The starting design was a 75-residue minibinder with four strands and a helix, modelled lying along the helices of its target, a prefoldin subunit, with its first strand paired to a target strand.

Target sequence: MRTTGERMDNMEQLQVVVNEVQSARQQLANLRAQVLELETTLESVKTQPADLALHQQMGGVMVEVSDREALVKELDQTLKALKEHLERFAGREAELLATYDQLKQMLSGSENA

Starting design: SDSDYFLLSRWIMIYARDGGRLKPKYVFNIGAVFDPDEGTFKVVFFNPNNPKEIEIEGGLTEEEAIELARELLSQ

The predicted pose of the binder on its target:
């Protein structure tokens, strides 16, 4: 029997990592689009005329926002926290890419040896 | 739907005047939700105008999902 078992394991690992990289890239793109939407929304909140009320949905009811500056601060904090989470997510994607490169080199070295 | 339960969520709506009426313009919602297919919890964006959830983080315990959602919602 040929010694294909070790190559099959490495190829299977490579395929798993490729799928993970593709998934992570899609999720990162989706999250970046949501951050942009949140930034746009925050600007809309900041520029809403004072005589045009803002409302929040809380459970099943709509509640008028009594303190717009507090709302803006909360949205800013959410935006900052989300951007920090995205940076950590992007770092994990970079590690997946490094793992992919290592597995790819192992397969090339195995073939040449 | 019969399987989407939010443990923690917050909706923010902005109303804009269009003619003589106010029209809702949703901002977004972030919530912790159980993923029945994975058997774990996740934190997602949810936008009523786009029903697909966008996963922020998955594969979490209940406590991890609640803690992350609270951090993002400043609660």
């Amino acid at each position: 029997m040929r010694t294909t078992g070790e190559r099959m394991d490495n190829m299977e690992q490579l395929q798993v990592v490729v799928n993970e990289v593709q998934s992570a890239r899609q999720q990162l793109a989706n999250l970046r689009a949501q951050v942009l939407e949140l930034e746009t929304t925050l600007e809309s909140v900041k520029t809403q005329p004072a005589d045009l009320a803002l409302h929040q949905q809380m459970g099943g009811v709509m509640v008028e926002v009594s303190d717009r500056e507090a709302l803006v601060k909360e949205l800013d904090q959410t935006l900052k926290a989300l951007k920090e989470h995205l940076e950590r997510f992007a770092g994990r994607e970079a590690e997946l890419l490094a793992t992919y490169d290592q597995l790819k080199q192992m397969l090339s070295g195995s073939e040449n040896a | 739907s019969d399987s989407d339960y939010f443990l923690l969520s917050r909706w923010i709506m902005i109303y804009a005047r269009d003619g003589g009426r106010l029209k809702p313009k949703y901002v977004f919602n972030i919530g912790a939700v159980f993923d029945p297919d994975e058997g774990t919890f996740k934190v997602v964006f949810f936008n009523p105008n786009n029903p697909k959830e966008i996963e922020i983080e998955g594969g979490l315990t209940e406590e991890e999902a609640i803690e992350l959602a609270r951090e993002l919602l400043s609660q």

The binder's Met13 made a backbone hydrogen bond with the target's His55. Along the target's helices, the binder's Phe28 rested against Leu38 and Thr78, and its Ile56 against Leu31, Leu82 and His85. The binder's Arg10 and Glu57 formed salt bridges with the target's Glu74 and Arg92. All the structures and binding outcomes described here were computed, and none was measured.

The first round tried L68T in the binder's helix, where Leu68 only grazed the target's His85. The modelled interaction got much weaker, and the binder no longer had a reliable placement. So light a contact does not explain the loss, though threonine, being branched near the backbone, may have suited the helix poorly.

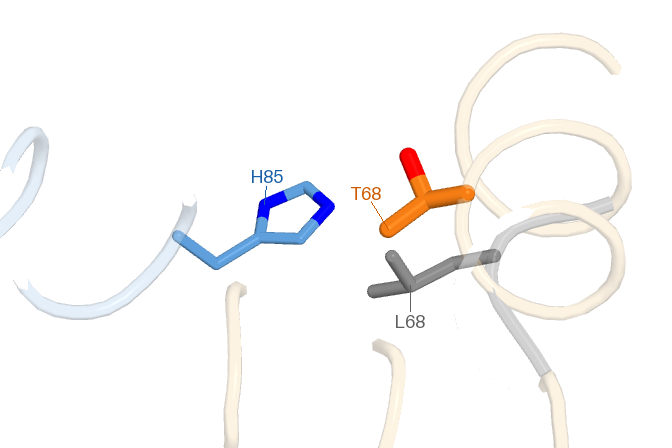
L68T beside the target's His85, with the old side chain in gray, the new one in orange and target residues in blue. These views use one predicted model apiece and draw its polar contacts as dashes; only those that persist from model to model count as bonds in the text.

Round two combined I30S + I56N + E57N. Ile30, on the second strand, brushed the target's Thr78, while Ile56 and Glu57, on the fourth, supplied the hydrophobic contacts and the salt bridge around the target's His85. This variant came out far behind in the prediction, with no trustworthy pose. Losing two nonpolar side chains and a charge together could account for that, but their shares cannot be separated.

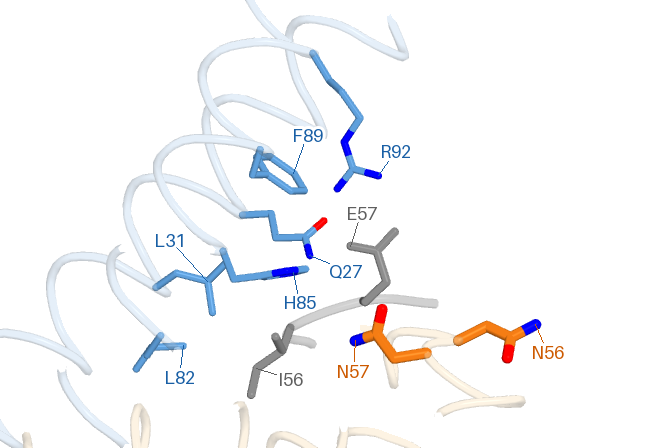
I56N + E57N, laid onto the earlier design's pose, with the target's Leu31, Leu82, His85 and Arg92.

Next came Y15N + N47P + S74H. Tyr15, on the first strand, lay against the target's His55 and hydrogen-bonded through its backbone to Gln48. The loop residues Asn47 and Ser74 hydrogen-bonded to the target's Glu37 and Gln77, respectively. The set was predicted to diminish binding, and the complex became uncertain. Any of the three could have disturbed those contacts.

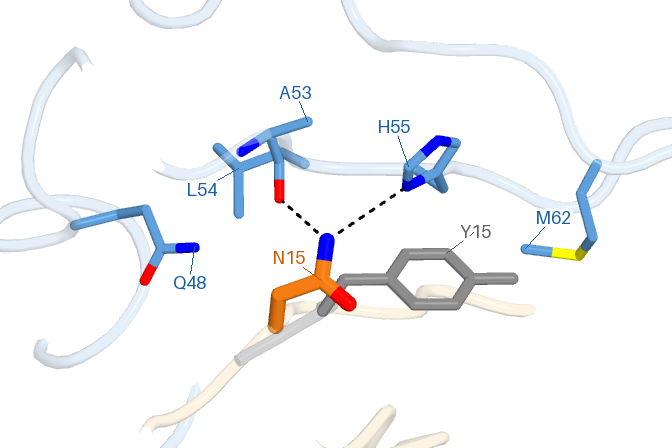
Y15N with the target's Gln48, His55 and Met62.

In round four, Y15F + F28N + I56E altered Tyr15 again, along with two residues that covered leucines on the target's helices. The variant fell well behind in the prediction and could not be placed with confidence. Putting an amide and a charge against leucines seems a likelier cause than removing a hydroxyl, although no mutation was isolated.

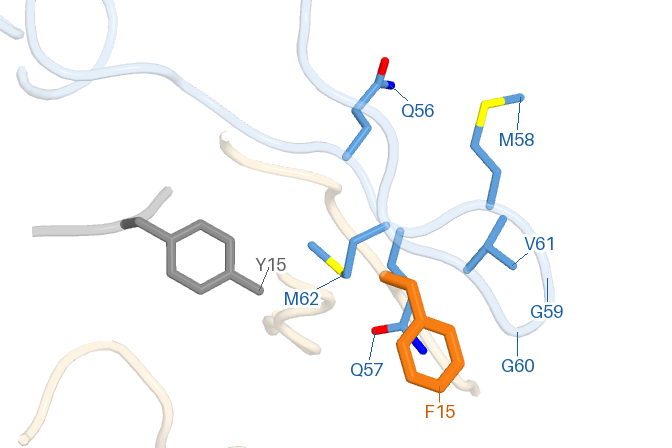
Y15F, laid onto the earlier design's pose, near the target's Gln56, Gln57 and Met62.

Round five made the single mutation F28Y, adding a hydroxyl to the ring that sat on the target's Leu38 and Thr78. Predicted binding was essentially unchanged. Tyr28 kept only a light touch on Leu38, so the site appeared to tolerate the hydroxyl without gaining from it. The starting design remained the best design so far.

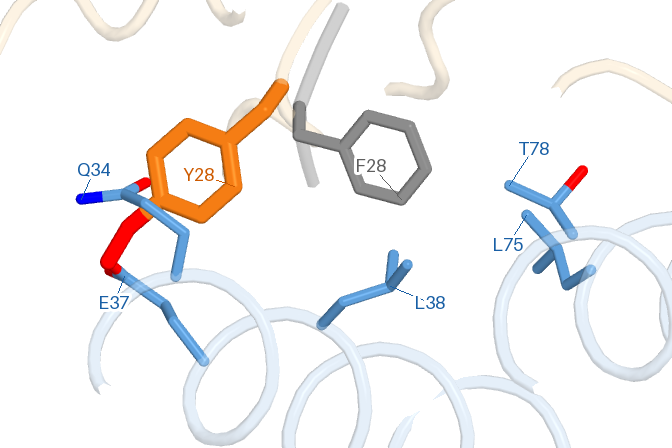
F28Y with the target's Leu38, Leu75 and Thr78.

S74P, in round six, replaced the serine near the binder's C-terminus that leaned on and hydrogen-bonded to the target's Gln77. The modelled interaction weakened, leaving the pose in doubt. Proline has neither a hydroxyl nor a backbone NH to donate, and its rigidity may also have hindered the chain there.

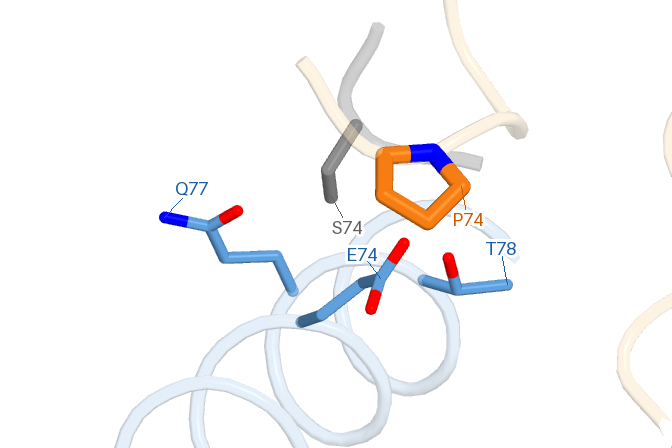
S74P with the target's Glu74, Gln77 and Thr78.

The seventh round tested F45Y on the third strand, where Phe45 lay against the target's Gln34. The mutation was predicted to diminish binding sharply, and no dependable pose emerged. The same addition had been tolerated at position 28, so this ring may have occupied a tighter space, with no room or partner for a hydroxyl.

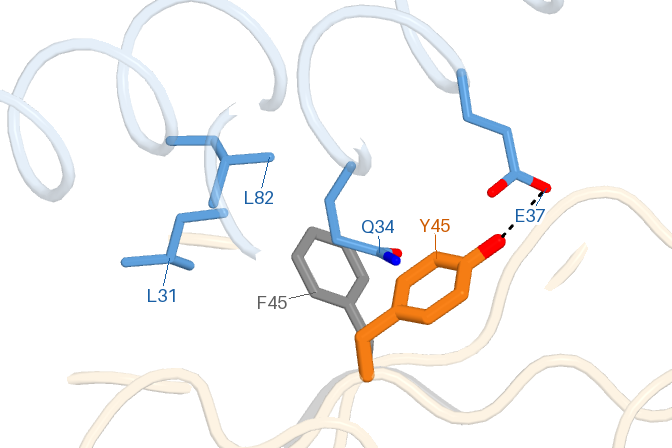
F45Y among the target's Leu31, Gln34, Glu37 and Leu82.

Round eight turned to Y26L on the second strand, where Tyr26 had no consistent contact with the target. The modelled interaction got much stronger, making this the best design so far. Leu26 nestled against the target's Thr41, Val45 and Leu75, and the pose shifted. The binder's Met13 now paired its backbone with the target's Gln57, and its Ile14 gained the target's Gln56 and Leu71 while leaving Val45. The binder's Trp11 also came away from that Gln57. A compact, nonpolar leucine probably fitted between the target's helices where tyrosine could not, letting the whole sheet settle differently.

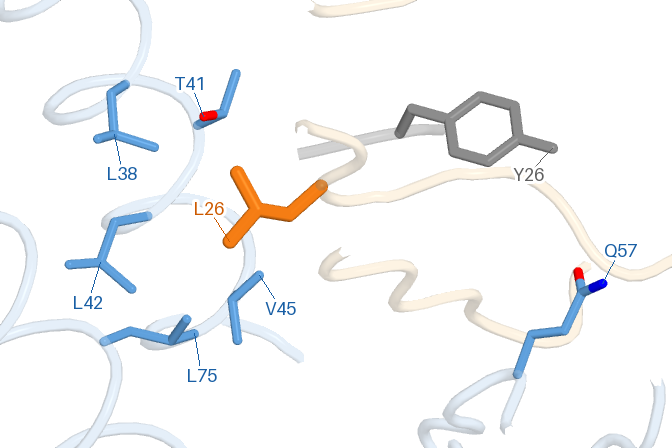
Y26L with the target's Leu38, Thr41, Leu42, Val45 and Leu75.

On that background, round nine added W11S + M13I + K25L. Trp11 now had no lasting target contact, Met13 lay on and paired with the target's Gln57, and Lys25, on the second strand, hydrogen-bonded to the target's Gln48. The trio came out ahead in the prediction, and all three were carried forward in the best design so far.

Ser11 skimmed the target's Gln56, Ile13 kept methionine's contacts, and Leu25 spread across the target's Ser44, Val45 and Gln48. The binder's Ile12, Leu26 and Ile30 gained the target's Leu71, Leu42 and Leu82, respectively, while its Asn47, Ile54 and Ile56 each lost a contact. A broader hydrophobic patch and isoleucine's preference for strands are both plausible reasons, but no single mutation can be credited.

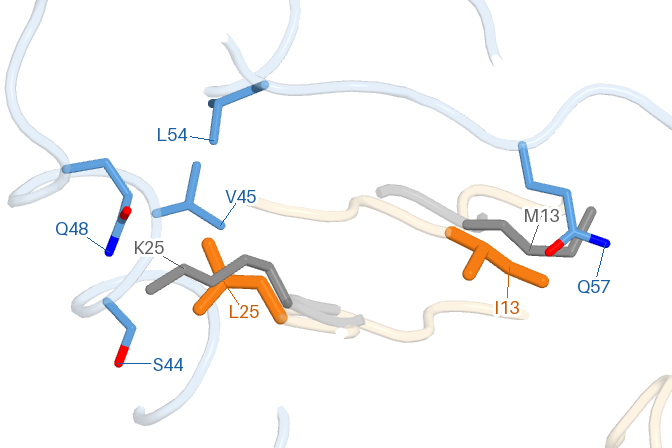
K25L + M13I with the target's Ser44, Val45, Gln48 and Gln57.

Round ten tried I56L alone. Ile56 now sat against the target's Leu31 and His85, with a backbone hydrogen bond to the latter. The modelled interaction became far weaker. Leu56 kept the hydrogen bond but moved its side chain onto the target's Leu82, and the binder's Ile12 and Ile30 lost their contacts with the target's Leu71 and Leu82. Since the two side chains are isomers, shape probably mattered here beyond hydrophobicity.

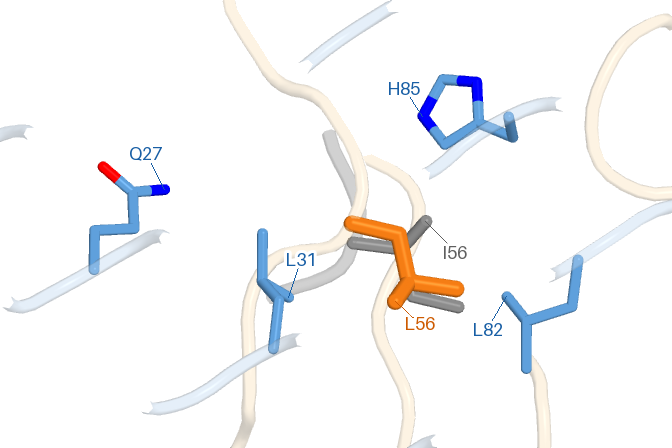
I56L with the target's Gln27, Leu31, Leu82 and His85.

I12L + I54V + I56L followed in round eleven, changing three strand isoleucines that touched the target's Leu71, its Gln34, and its Leu31 and His85, respectively. In the prediction, this variant trailed by a wide margin. Val54 still reached the target's Gln34, but both new leucines made only glancing contacts. I56L may have been enough to cause the drop, leaving the other two hard to judge.

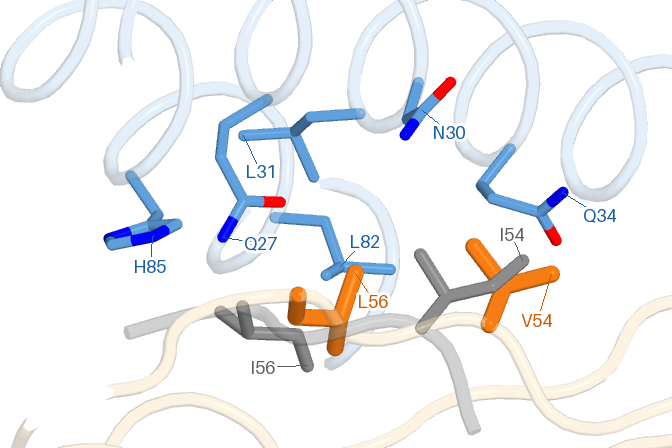
I56L + I54V with the target's Leu31, Gln34, Leu82 and His85.

Round twelve brought R17E + K52I + L73A. Arg17, on the first strand, brushed the target's Ala53 and His55, the binder's loop residue Lys52 had no regular contact, and its helical Leu73 just reached the target's Thr78. Predicted binding diminished greatly, and the binder's position became unclear. These sparse contacts offer little explanation, though Leu73 might have supported the binder's own fold.

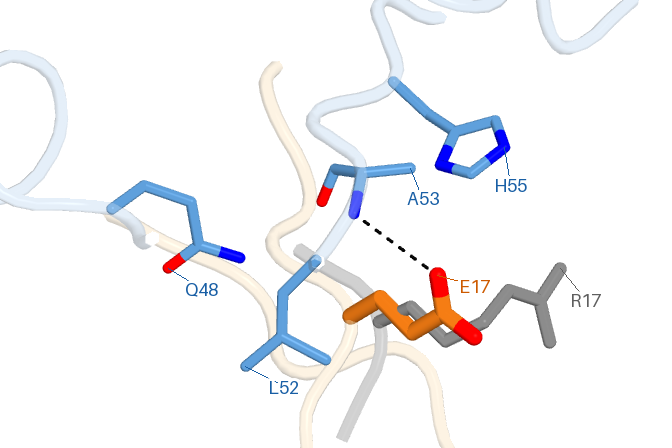
R17E with the target's Gln48, Ala53 and His55.

In round thirteen, R17E + K52I + S74P repeated two of those mutations and replaced the serine resting on the target's Gln77. The variant came out far behind in the prediction. Glu17 made new hydrogen bonds with the target's Gln48 and Ala53, but Ile52 found no steady partner and Pro74 only grazed the target. The binder's Ile12, Leu25 and Ile54 each lost a contact too. The new bonds apparently could not offset the looser fit, and S74P, unfavorable alone earlier, may have contributed.

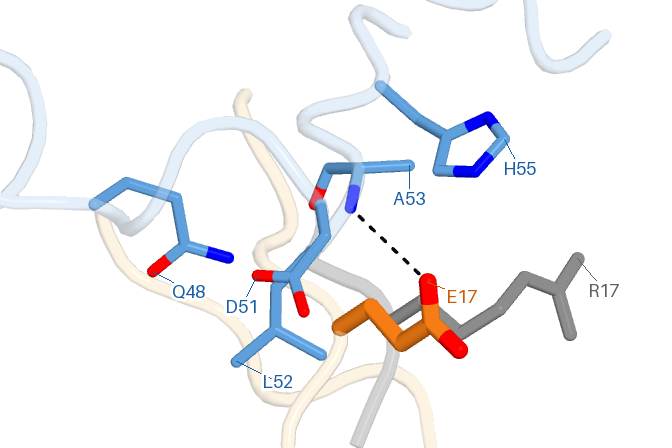
R17E near the target's Gln48, Leu52, Ala53 and His55.

Round fourteen joined Y15S + L22E + I56L. Tyr15 paired its backbone with the target's His55, hydrogen-bonded to Gln57 and covered Met62. Leu22, on the second strand, rested on that same His55, and Ile56 on the target's Leu31 and His85. The modelled interaction weakened substantially. Ser15 kept only the backbone pairing, Glu22 made faint contacts, and Leu56 retained the target's Leu31 and its backbone bond. Less cover over the target's strands probably hurt, though I56L again clouded the attribution.

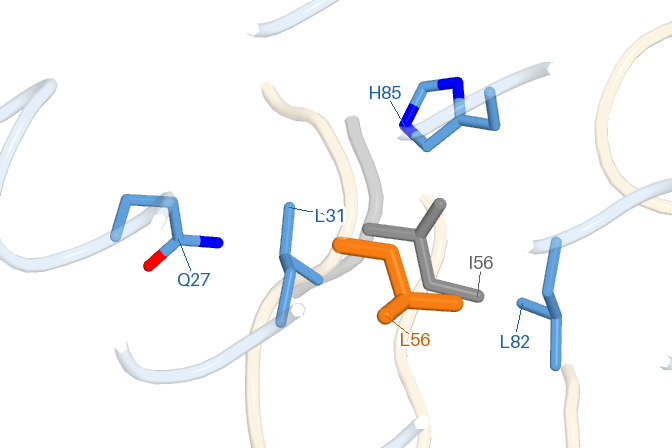
I56L beside the target's Gln27, Leu31, Leu82 and His85.

Round fifteen tested L72I in the helix, where Leu72 touched the target's Ala81 and Leu82 and made a backbone hydrogen bond to Thr78. It came out about level in the prediction and was not kept. Ile72 lost the target's Ala81 but preserved the other two contacts, suggesting more freedom of shape here than at position 56.

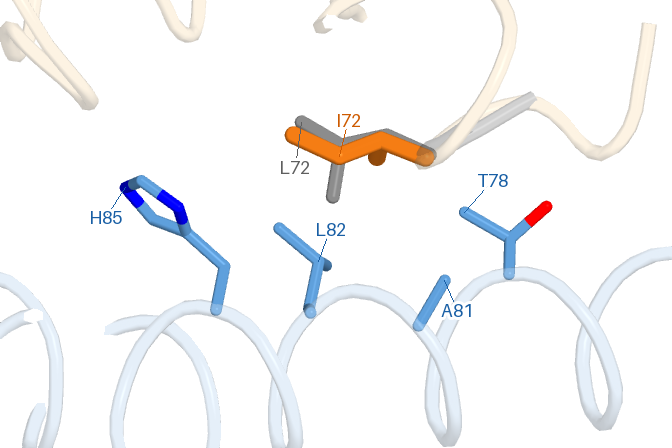
L72I with the target's Thr78, Ala81 and Leu82.

Round sixteen tried I12W + L26Q + E57T. Ile12 touched the target's Leu71, Leu26 sat among its Leu38, Thr41, Leu42, Val45 and Leu75, and Glu57 engaged its His85 and Arg92. Together they were predicted to diminish binding severely. Trp12 moved onto the target's Glu74, Leu75 and Thr78, Gln26 held only Thr41, now with a hydrogen bond, and Thr57 lost the salt bridge. A polar amide in that hydrophobic groove is a likely culprit, but the other two may share the blame.

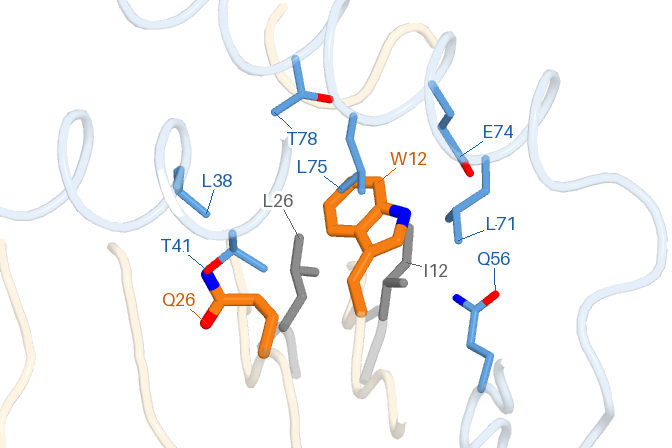
L26Q + I12W with the target's Leu38, Thr41, Leu71, Glu74 and Leu75.

The best design overall was the one from round nine, carrying W11S + M13I + K25L + Y26L. It came out far ahead of the start in the prediction, with a confidently modelled interface.

Final design: SDSDYFLLSRSIIIYARDGGRLKPLLVFNIGAVFDPDEGTFKVVFFNPNNPKEIEIEGGLTEEEAIELARELLSQ

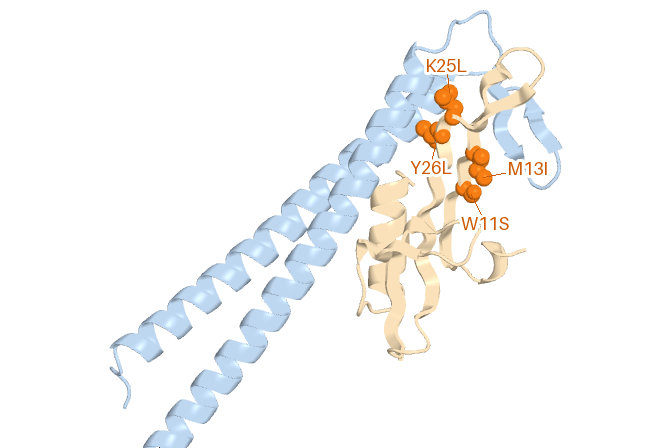
The whole final complex, with the target in pale blue, the binder in pale orange and the side chains that differ from the start as orange spheres.

For this target, the predictions favored a leucine at binder position 26, filling the groove lined by the target's Leu38, Thr41, Leu42, Val45 and Leu75. Nonpolar neighbors at 12, 14, 25, 28 and 30 extended that patch, while Ile13 and Tyr15 paired their backbones with the target's Gln57 and His55. Farther along, the predictions preferred isoleucine over leucine at 56, phenylalanine over tyrosine at 45 and leucine over threonine at 68. The binder's Arg10, Glu57 and Glu71 supplied salt bridges to the target's Glu74, Arg92 and Arg88, though none was tested alone.

Tyrosine at 28 and isoleucine at 72 were tolerated. The predictions argued against proline at 74 and, with less certainty because the mutations came in groups, against polar or charged replacements for the hydrophobic residues facing the target's helices.